Interviewer: The target is a bacterial SRPBCC family protein.

Target sequence: MDNSISLRYQSELSASRQQIWQWITSVEGISKEISPYFRMTAPKNIRSINDLQPEAGKKLFRSYIFLFGFLPIDYSDMTLVKLEPEQGFIENSPMGSMKNWQHIRSIIPSHTTNKLLLVDELTFEPHFAKPLVVWFIKKVFKHRHSVLQKHLNIS

Starting minibinder: QLDEFFSMFFFLANSSDPETQKLFSEFQRLIILYFSSDDSGDEEKREFLERQLRKLFRKFAKLFKKKRQ

Structure prediction before any mutation:
């Protein structure tokens, strides 16, 4: 963990726990969150991470990552360490550009309202260009939370 | 083929060669400009930056082949 960066982002959402869970495990939801900055490939005929019957610590598939949708810059060997329906997941995915990548996504109660919080916790260490990568990941996750609030906060 | 593109990028990013470092700096500048322009909604500027990124990526590919030989 010597050179790892840790980031946290959260949003209060008015959607139900089931609606949030369906979004954050869906190929379509994830694709909308990372667009237009990234496009990630997924296996044909897969609409949800749940369709892959993930086994803890085992690679599900290799996703290829296109910067701005057209520049092939990275890959991720999508790997879930933990998947708790409607509560969250822990992703520890080997990537070409990172020495390590952990992403924890959690749906927890807000202590100040009767709404839910979607929390993203990241720990990663880039192989190169660390200041740029950190800046870029921050922009992307701020954007992802903007998209989440747009789609999961509308009554 | 995508693995080759990633190997190219990693190899060039770790190069101490001044020409390669210059191109990588330009890549970083174009990425920052692209992100900044996305907020404005300027389609023409975005398309221009995409063309510049594609040209630069082609230069990376040529440099990668040259240095591998």
């Amino acid at each position: 963990m010597d050179n790892s960066i840790s980031l946290r982002y959260q949003s209060e959402l008015s959607a139900s726990r089931q609606q949030i869970w369906q979004w954050i495990t869906s190929v379509e939801g994830i694709s909308k969150e990372i667009s237009p900055y990234f496009r990630m490939t997924a296996p044909k005929n897969i609409r949800s991470i749940n369709d892959l019957q993930p086994e803890a610590g085992k690679k599900l598939f290799r996703s290829y990552i296109f910067l701005f949708g057209f520049l092939p810059i990275d890959y991720s060997d999508m790997t879930l360490v933990k998947l708790e329906p409607e509560q969250g997941f822990i992703e520890n995915s080997p990537m070409g550009s990172m020495k390590n990548w952990q992403h924890i996504r959690s749906i927890i109660p807000s202590h100040t309202t009767n709404k839910l919080l979607l929390v993203d916790e990241l720990t990663f260490e880039p192989h190169f260009a660390k200041p740029l990568v950190v800046w870029f990941i921050k922009k992307v996750f701020k954007h992802r939370h903007s998209v989440l609030q747009k789609h999961l906060n509308i009554s | 083929q995508l693995d080759e593109f990633f190997s190219m990028f990693f190899f060039l990013a770790n190069s101490s060669d001044p020409e390669t470092q210059k191109l990588f700096s330009e890549f970083q500048r174009l990425i920052i400009l692209y992100f900044s322009s996305d907020d404005s909604g300027d389609e023409e500027k975005r398309e221009f930056l995409e063309r510049q990124l594609r040209k630069l990526f082609r230069k990376f590919a040529k440099l990668f082949k040259k240095k591998r030989q």

Designer: All structures and binding outcomes here are predictions from a modeled interface, not measurements.

Interviewer: How does the binder fare with F10I and L53V together?

Designer: It ranks worse than the starting design, which remains the working design. In the start, F10 on the binder's first helix rests against target H127 and F128, while L53 on the third meets target F68, F70 and L71. The smaller side chains may fill these sites poorly, but no reliable bound structure emerges, and neither mutation can be singled out.

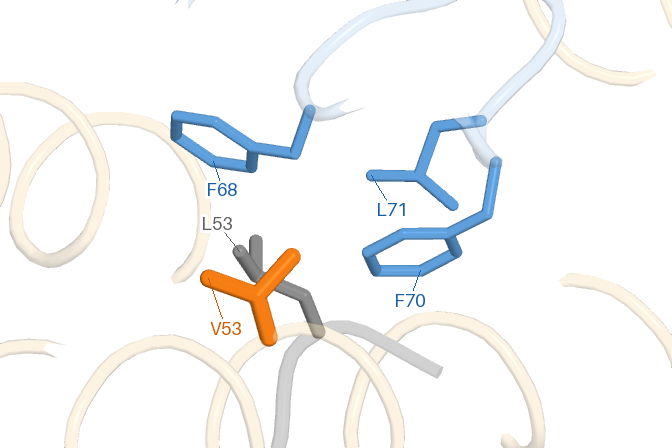
L53V beside target F68, F70 and L71, with the old side chain gray, the new one orange and target residues blue. Throughout, dashed lines are the polar contacts of just the one model drawn; the discussion ignores those that don't recur across predictions.

Interviewer: What about D38N, in the second helix?

Designer: Predicted binding is essentially unchanged, so D38 stays. Asparagine keeps the aspartate's hydrogen bond to target Y37 and also leans against that residue. The negative charge appears dispensable.

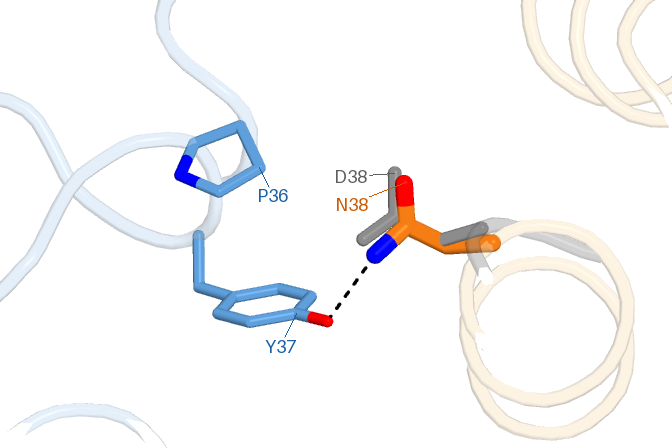
D38N with target P36 and Y37.

Interviewer: And F35L, a turn earlier?

Designer: That ranks about level and is not kept. Binder F35 sits among target Y37, F68, W135, F136 and K139. Leucine reaches all but K139, suggesting that this largely aromatic patch accepts a hydrophobic partner without a ring.

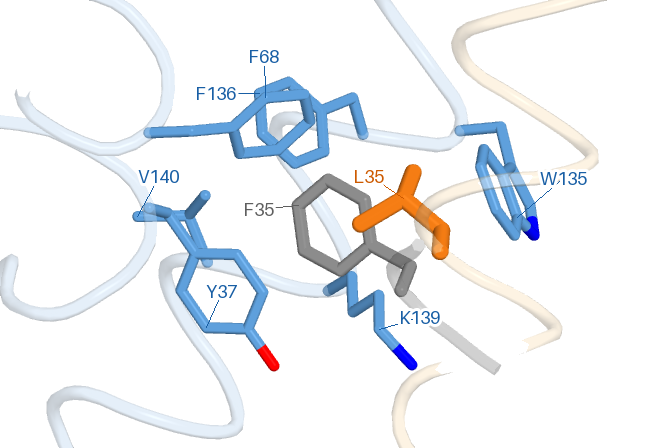
F35L among target Y37, F68, W135, F136, K139 and V140.

Interviewer: What does R54I do in the third helix?

Designer: It is computed to be unfavorable, and R54 stays. The arginine lies against target F70, a ring that could suit its long chain and flat, charged tip. With isoleucine, the binder's placement becomes uncertain, so there are no contacts to compare.

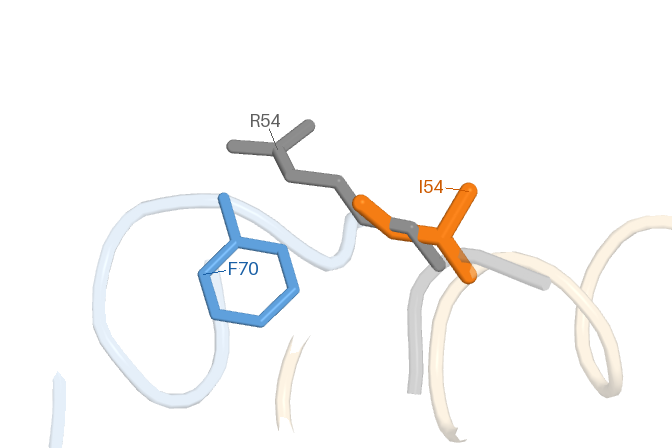
R54I near target F70.

Interviewer: How does F6E turn out, in the first helix?

Designer: Predicted binding is reduced, and the mutation is dropped. Binder F6 covers target I73, D74 and G96. Glutamate would bring a negative charge near a hydrophobic side chain and another acid. That is a plausible penalty, though the model gives no dependable arrangement to confirm it.

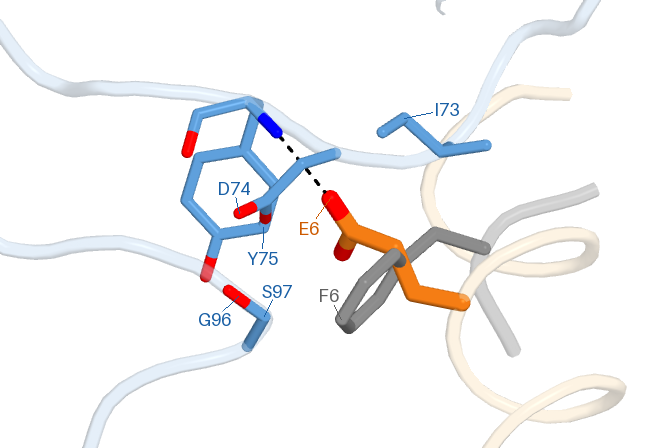
F6E near target I73, D74, Y75, G96 and S97.

Interviewer: What happens with R54Q?

Designer: This variant ranks worse, leaving the start as the working design. Glutamine is polar but shorter than arginine and uncharged. As with isoleucine, the complex is too uncertain to show what becomes of the contact with target F70.

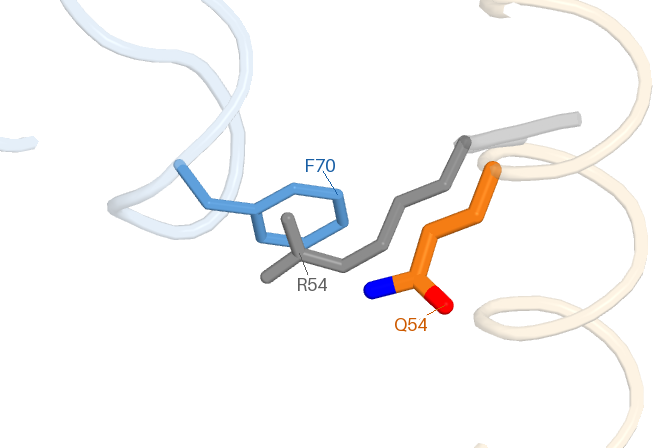
R54Q near target F70.

Interviewer: And F35V?

Designer: Predicted binding is greatly improved, and this becomes the working design. Valine touches the same target residues as phenylalanine: Y37, F68, W135, F136 and K139. Elsewhere, binder D39 gains a salt bridge to target K139, and binder F6 trades target D74 for F128. The compact, branched side chain may let the binder settle differently, in a way the longer leucine does not.

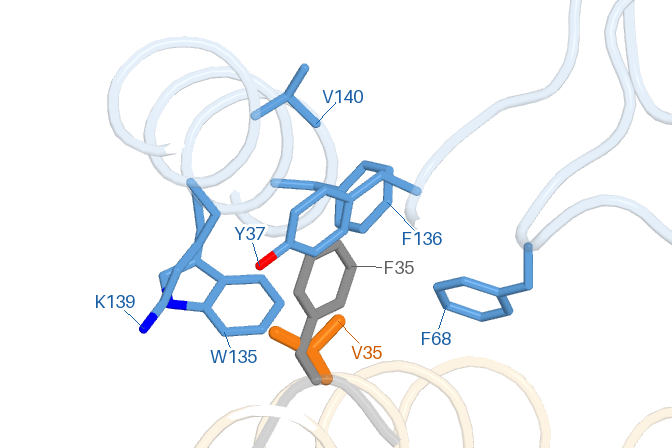
F35V among target Y37, F68, W135, F136, K139 and V140.

Interviewer: With V35 in place, what does D38H do?

Designer: It ranks better and is carried forward. In this background the aspartate only grazes target P36 and Y37, whereas histidine settles against P36. A flat ring is a good partner for proline, which could explain a gain that asparagine did not give in the starting design.

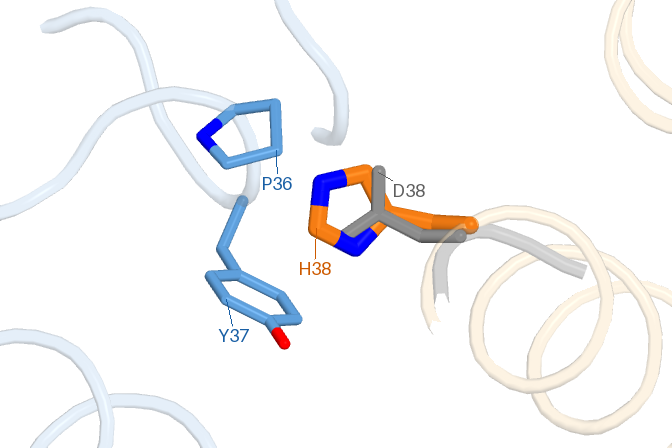
D38H with target P36 and Y37.

Interviewer: How about F24M with Y34A, both in the second helix?

Designer: The pair is computed to be unfavorable and is set aside. Binder F24 meets target F128 and A129, but methionine finds no lasting partner. Binder Y34 spans target F68 and F70, while alanine keeps only F68. Binder I31 also loses target F68, and L53 loses target F70. New contacts, from binder H38 to target F68 and a hydrogen bond from binder D39 to target Y37, apparently fail to compensate. Either missing ring, or both, could be responsible.

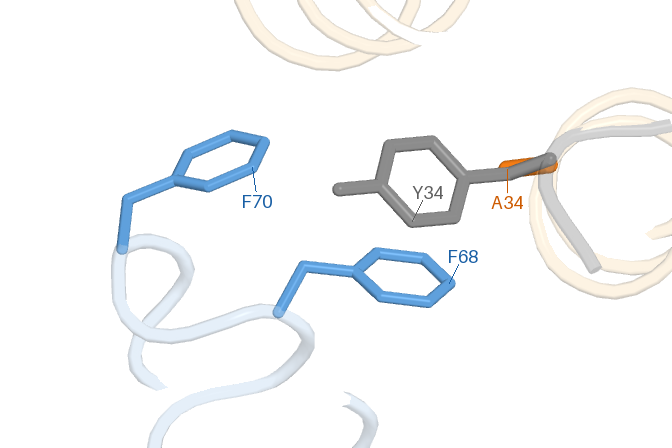
Y34A beside target F68 and F70.

Interviewer: What comes of F5L, in the first helix?

Designer: There is no appreciable change in predicted binding, so F5 remains. Both side chains rest on target P72, and a medium-sized hydrophobic group seems sufficient to cover it.

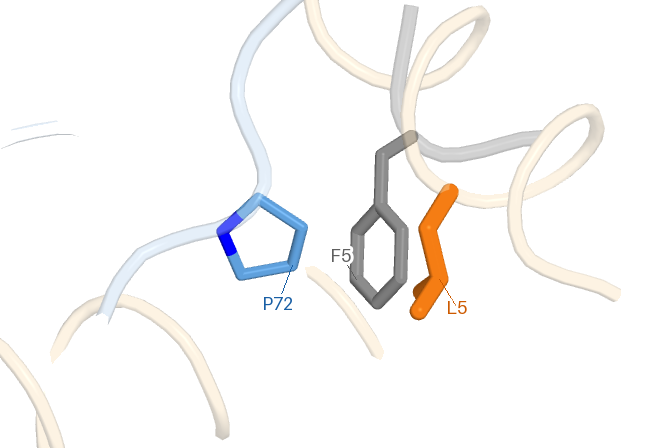
F5L against target P72.

Interviewer: And I31F, in the middle of the second helix?

Designer: It ranks worse, so I31 stays. Isoleucine contacts target L67, F68 and F136. Phenylalanine adds target L132 and W135, and binder H38 picks up target F68. However, binder F9, F27 and L53 lose target I73, L71 and F68, respectively. The bulky ring may gain its own contacts by propping other parts of the binder away.

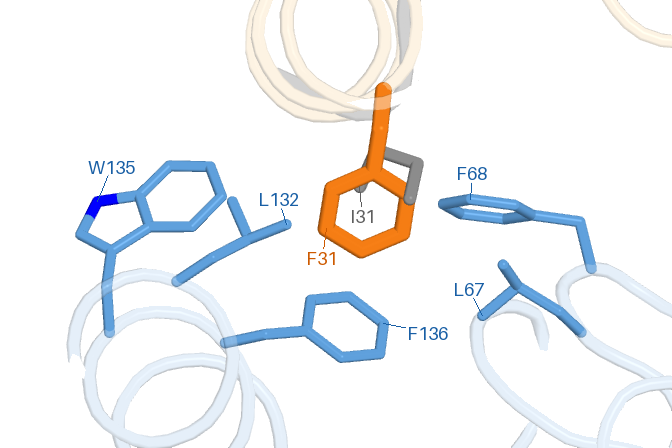
I31F among target L67, F68, L132, W135 and F136.

Interviewer: What is the result for E50L, in the third helix?

Designer: Predicted binding is sharply reduced, and E50 is retained. Leucine touches target F70 just as glutamate does, but binder Y34 and L53 both lose that ring. Glutamate may help maintain the local arrangement, although the contacts do not fully explain so large a drop. A greasier side chain is not automatically a better neighbor for an aromatic residue.

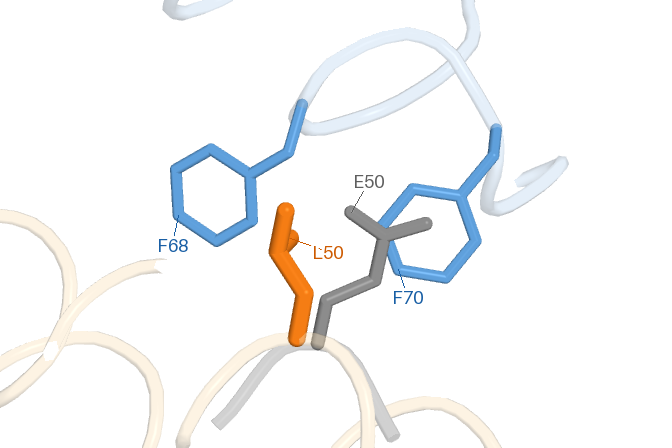
E50L near target F68 and F70.

Interviewer: How does R54H compare?

Designer: It is computed to be unfavorable, and the working design keeps arginine. Histidine still lies against target F70, so the contacts offer no clear reason for the decline.

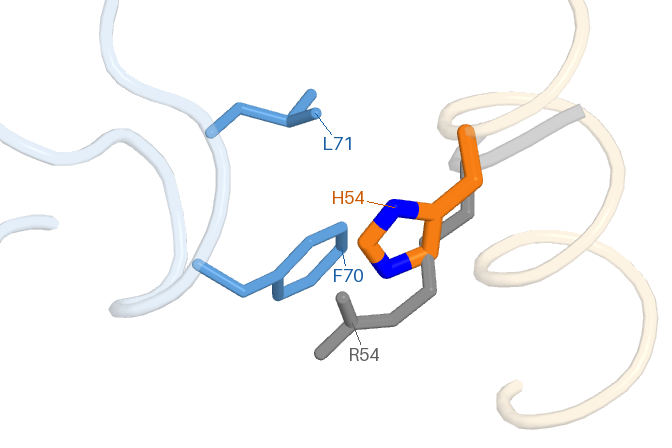
R54H beside target F70 and L71.

Interviewer: What about F9L, in the first helix?

Designer: Predicted binding is improved, and L9 joins the working design. Phenylalanine here contacts only target I73, while leucine reaches both I73 and F128. Its flexible, branched shape probably fits between these hydrophobic residues more easily than a rigid ring.

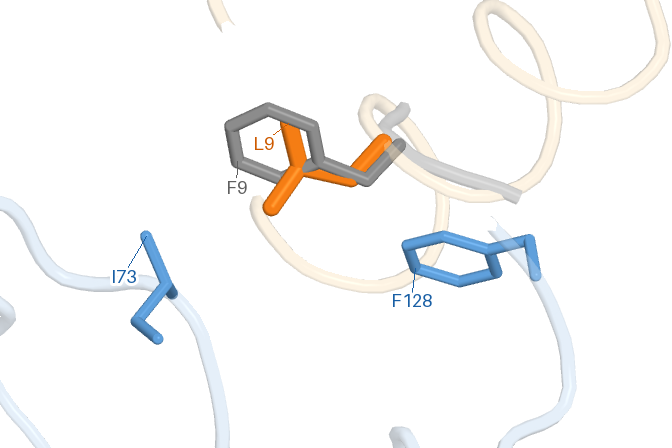
F9L with target I73 and F128.

Interviewer: And I31V?

Designer: That ranks far worse and is discarded. Valine keeps target F68 and F136 and adds W135, but gives up isoleucine's contacts with target L67 and L132. Binder F27 switches from target L71 to L67, and binder Y34 loses target F70. Removing a single carbon seems enough to rearrange the packing. Taken with phenylalanine, this suggests a site with narrow size requirements.

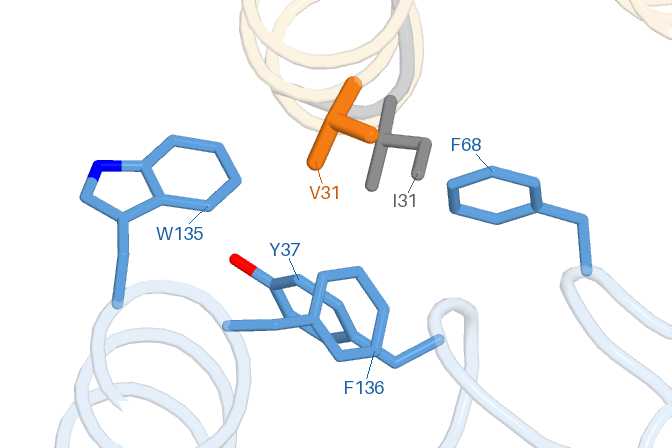
I31V with target Y37, F68, W135 and F136, the old binder overlaid on the new pose.

Interviewer: What happens when F6P and F10K come together in the first helix?

Designer: The combination is computed to be favorable, and both are carried forward. Binder F6 has been touching target G96, S97 and F128, while proline sits against I73, D74, Y75 and G96. Lysine keeps binder F10's contact with target F128 but loses H127. Binder D3 also gains packing against target Y64, and F5 against target I73. Proline is compact, uncharged and more easily tolerated near the start of a helix, so it may allow a closer approach to the target's strand. Still, neither mutation can be credited alone.

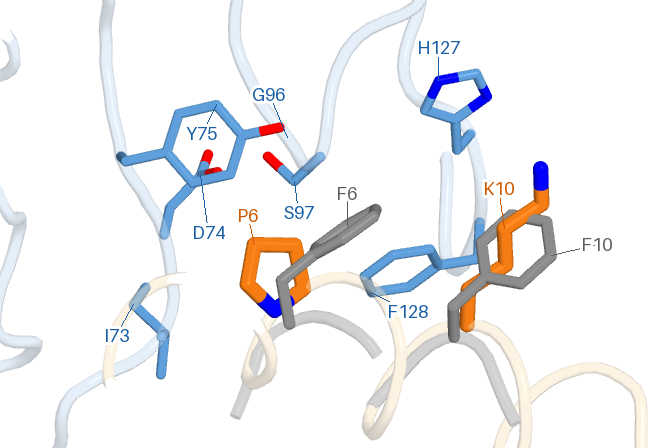
F6P and F10K with target I73, D74, Y75, G96, S97, H127 and F128.

Interviewer: How does D3T fare, near the binder's amino terminus?

Designer: It ranks about the same, so D3 stays. Aspartate forms a salt bridge with target R62, and both hydrogen-bonds to and rests against target Y64. Threonine instead nestles against target R62 and Y75, while binder K10 picks up target H127. The new packing may offset the lost polar interactions.

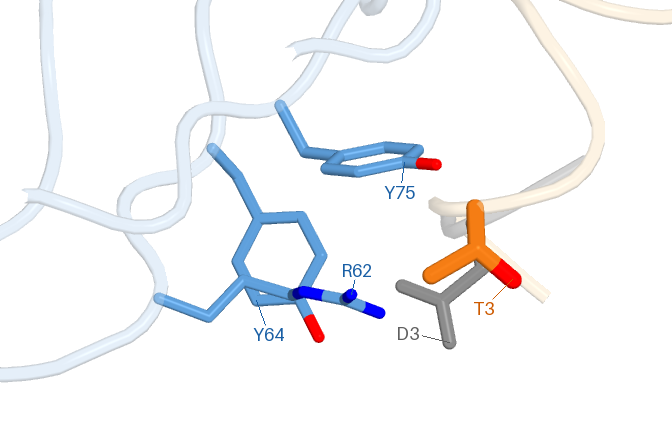
D3T near target R62, Y64 and Y75.

Interviewer: And reversing a charge with K10D?

Designer: Predicted binding is effectively unchanged, and K10 is retained. Either side chain touches target F128, so the sign of the charge seems to matter little here.

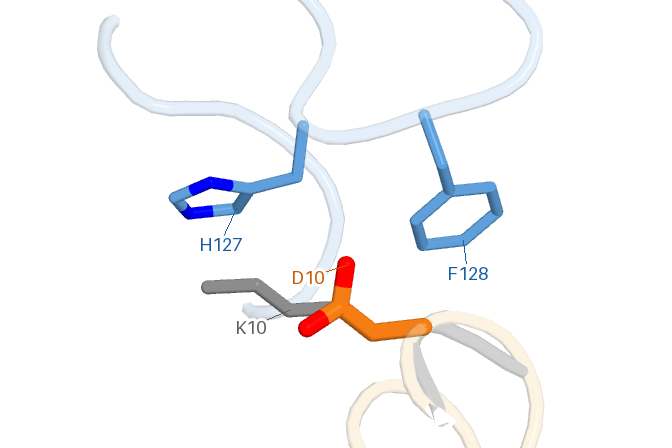
K10D near target H127 and F128.

Interviewer: What does R54I do in the current working design?

Designer: This time it is computed to be roughly neutral, and R54 stays. Isoleucine lies against target F70, as arginine does. The same mutation ranks worse in the starting design, so its effect depends on the background. Perhaps the accumulated changes hold the binder in place well enough to tolerate it.

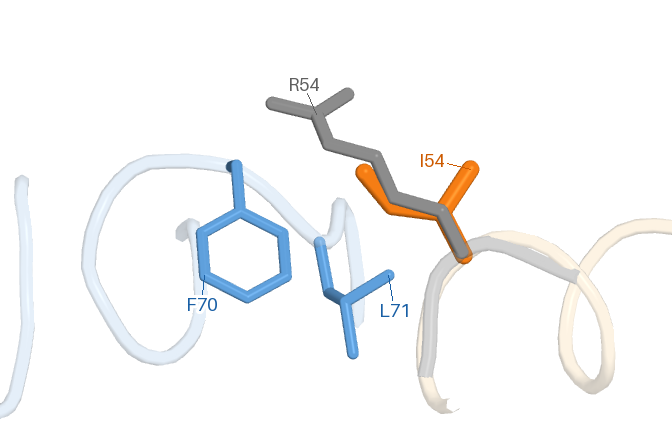
R54I beside target F70 and L71.

Interviewer: Which design is best overall?

Designer: The one carrying F6P, F9L, F10K, F35V and D38H. It ranks far better than the start, and its interface is predicted with confidence.

Final sequence: QLDEFPSMLKFLANSSDPETQKLFSEFQRLIILYVSSHDSGDEEKREFLERQLRKLFRKFAKLFKKKRQ

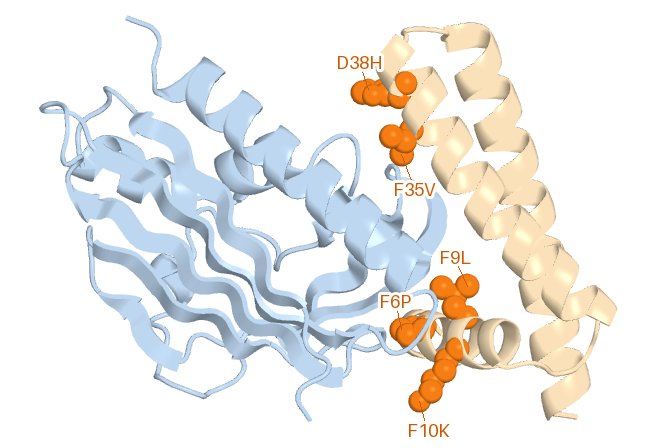
The final complex, with the target pale blue, the binder pale orange and the changed side chains as orange spheres.

Interviewer: What does this target want from a binder?

Designer: The predictions favor a mostly hydrophobic face with carefully sized side chains. On the binder's second helix, that means isoleucine at 31 against target L67, F68, L132 and F136, and compact valine at 35 among target Y37, F68, W135, F136 and K139. Histidine at 38 suits target P36, and binder D39 pairs with target K139. The rings of binder F24 and Y34 are worth keeping, though the evidence covers them only as a pair.

On the first helix, the favored choices are leucine at 9, between target I73 and F128, and proline at 6 together with lysine at 10. Binder positions 3, 5 and 10 show some latitude. On the third helix, binder E50, L53, R54 and F57 cover the target's stretch from F68 to I73. Glutamate is strongly preferred to leucine at 50, and nothing tried beats arginine at 54.

The predictions argue against glutamate at 6, histidine at 54, and either enlarging or shrinking I31. They also caution against judging a side chain by its own contacts alone, since what its neighbors gain or lose can matter as much.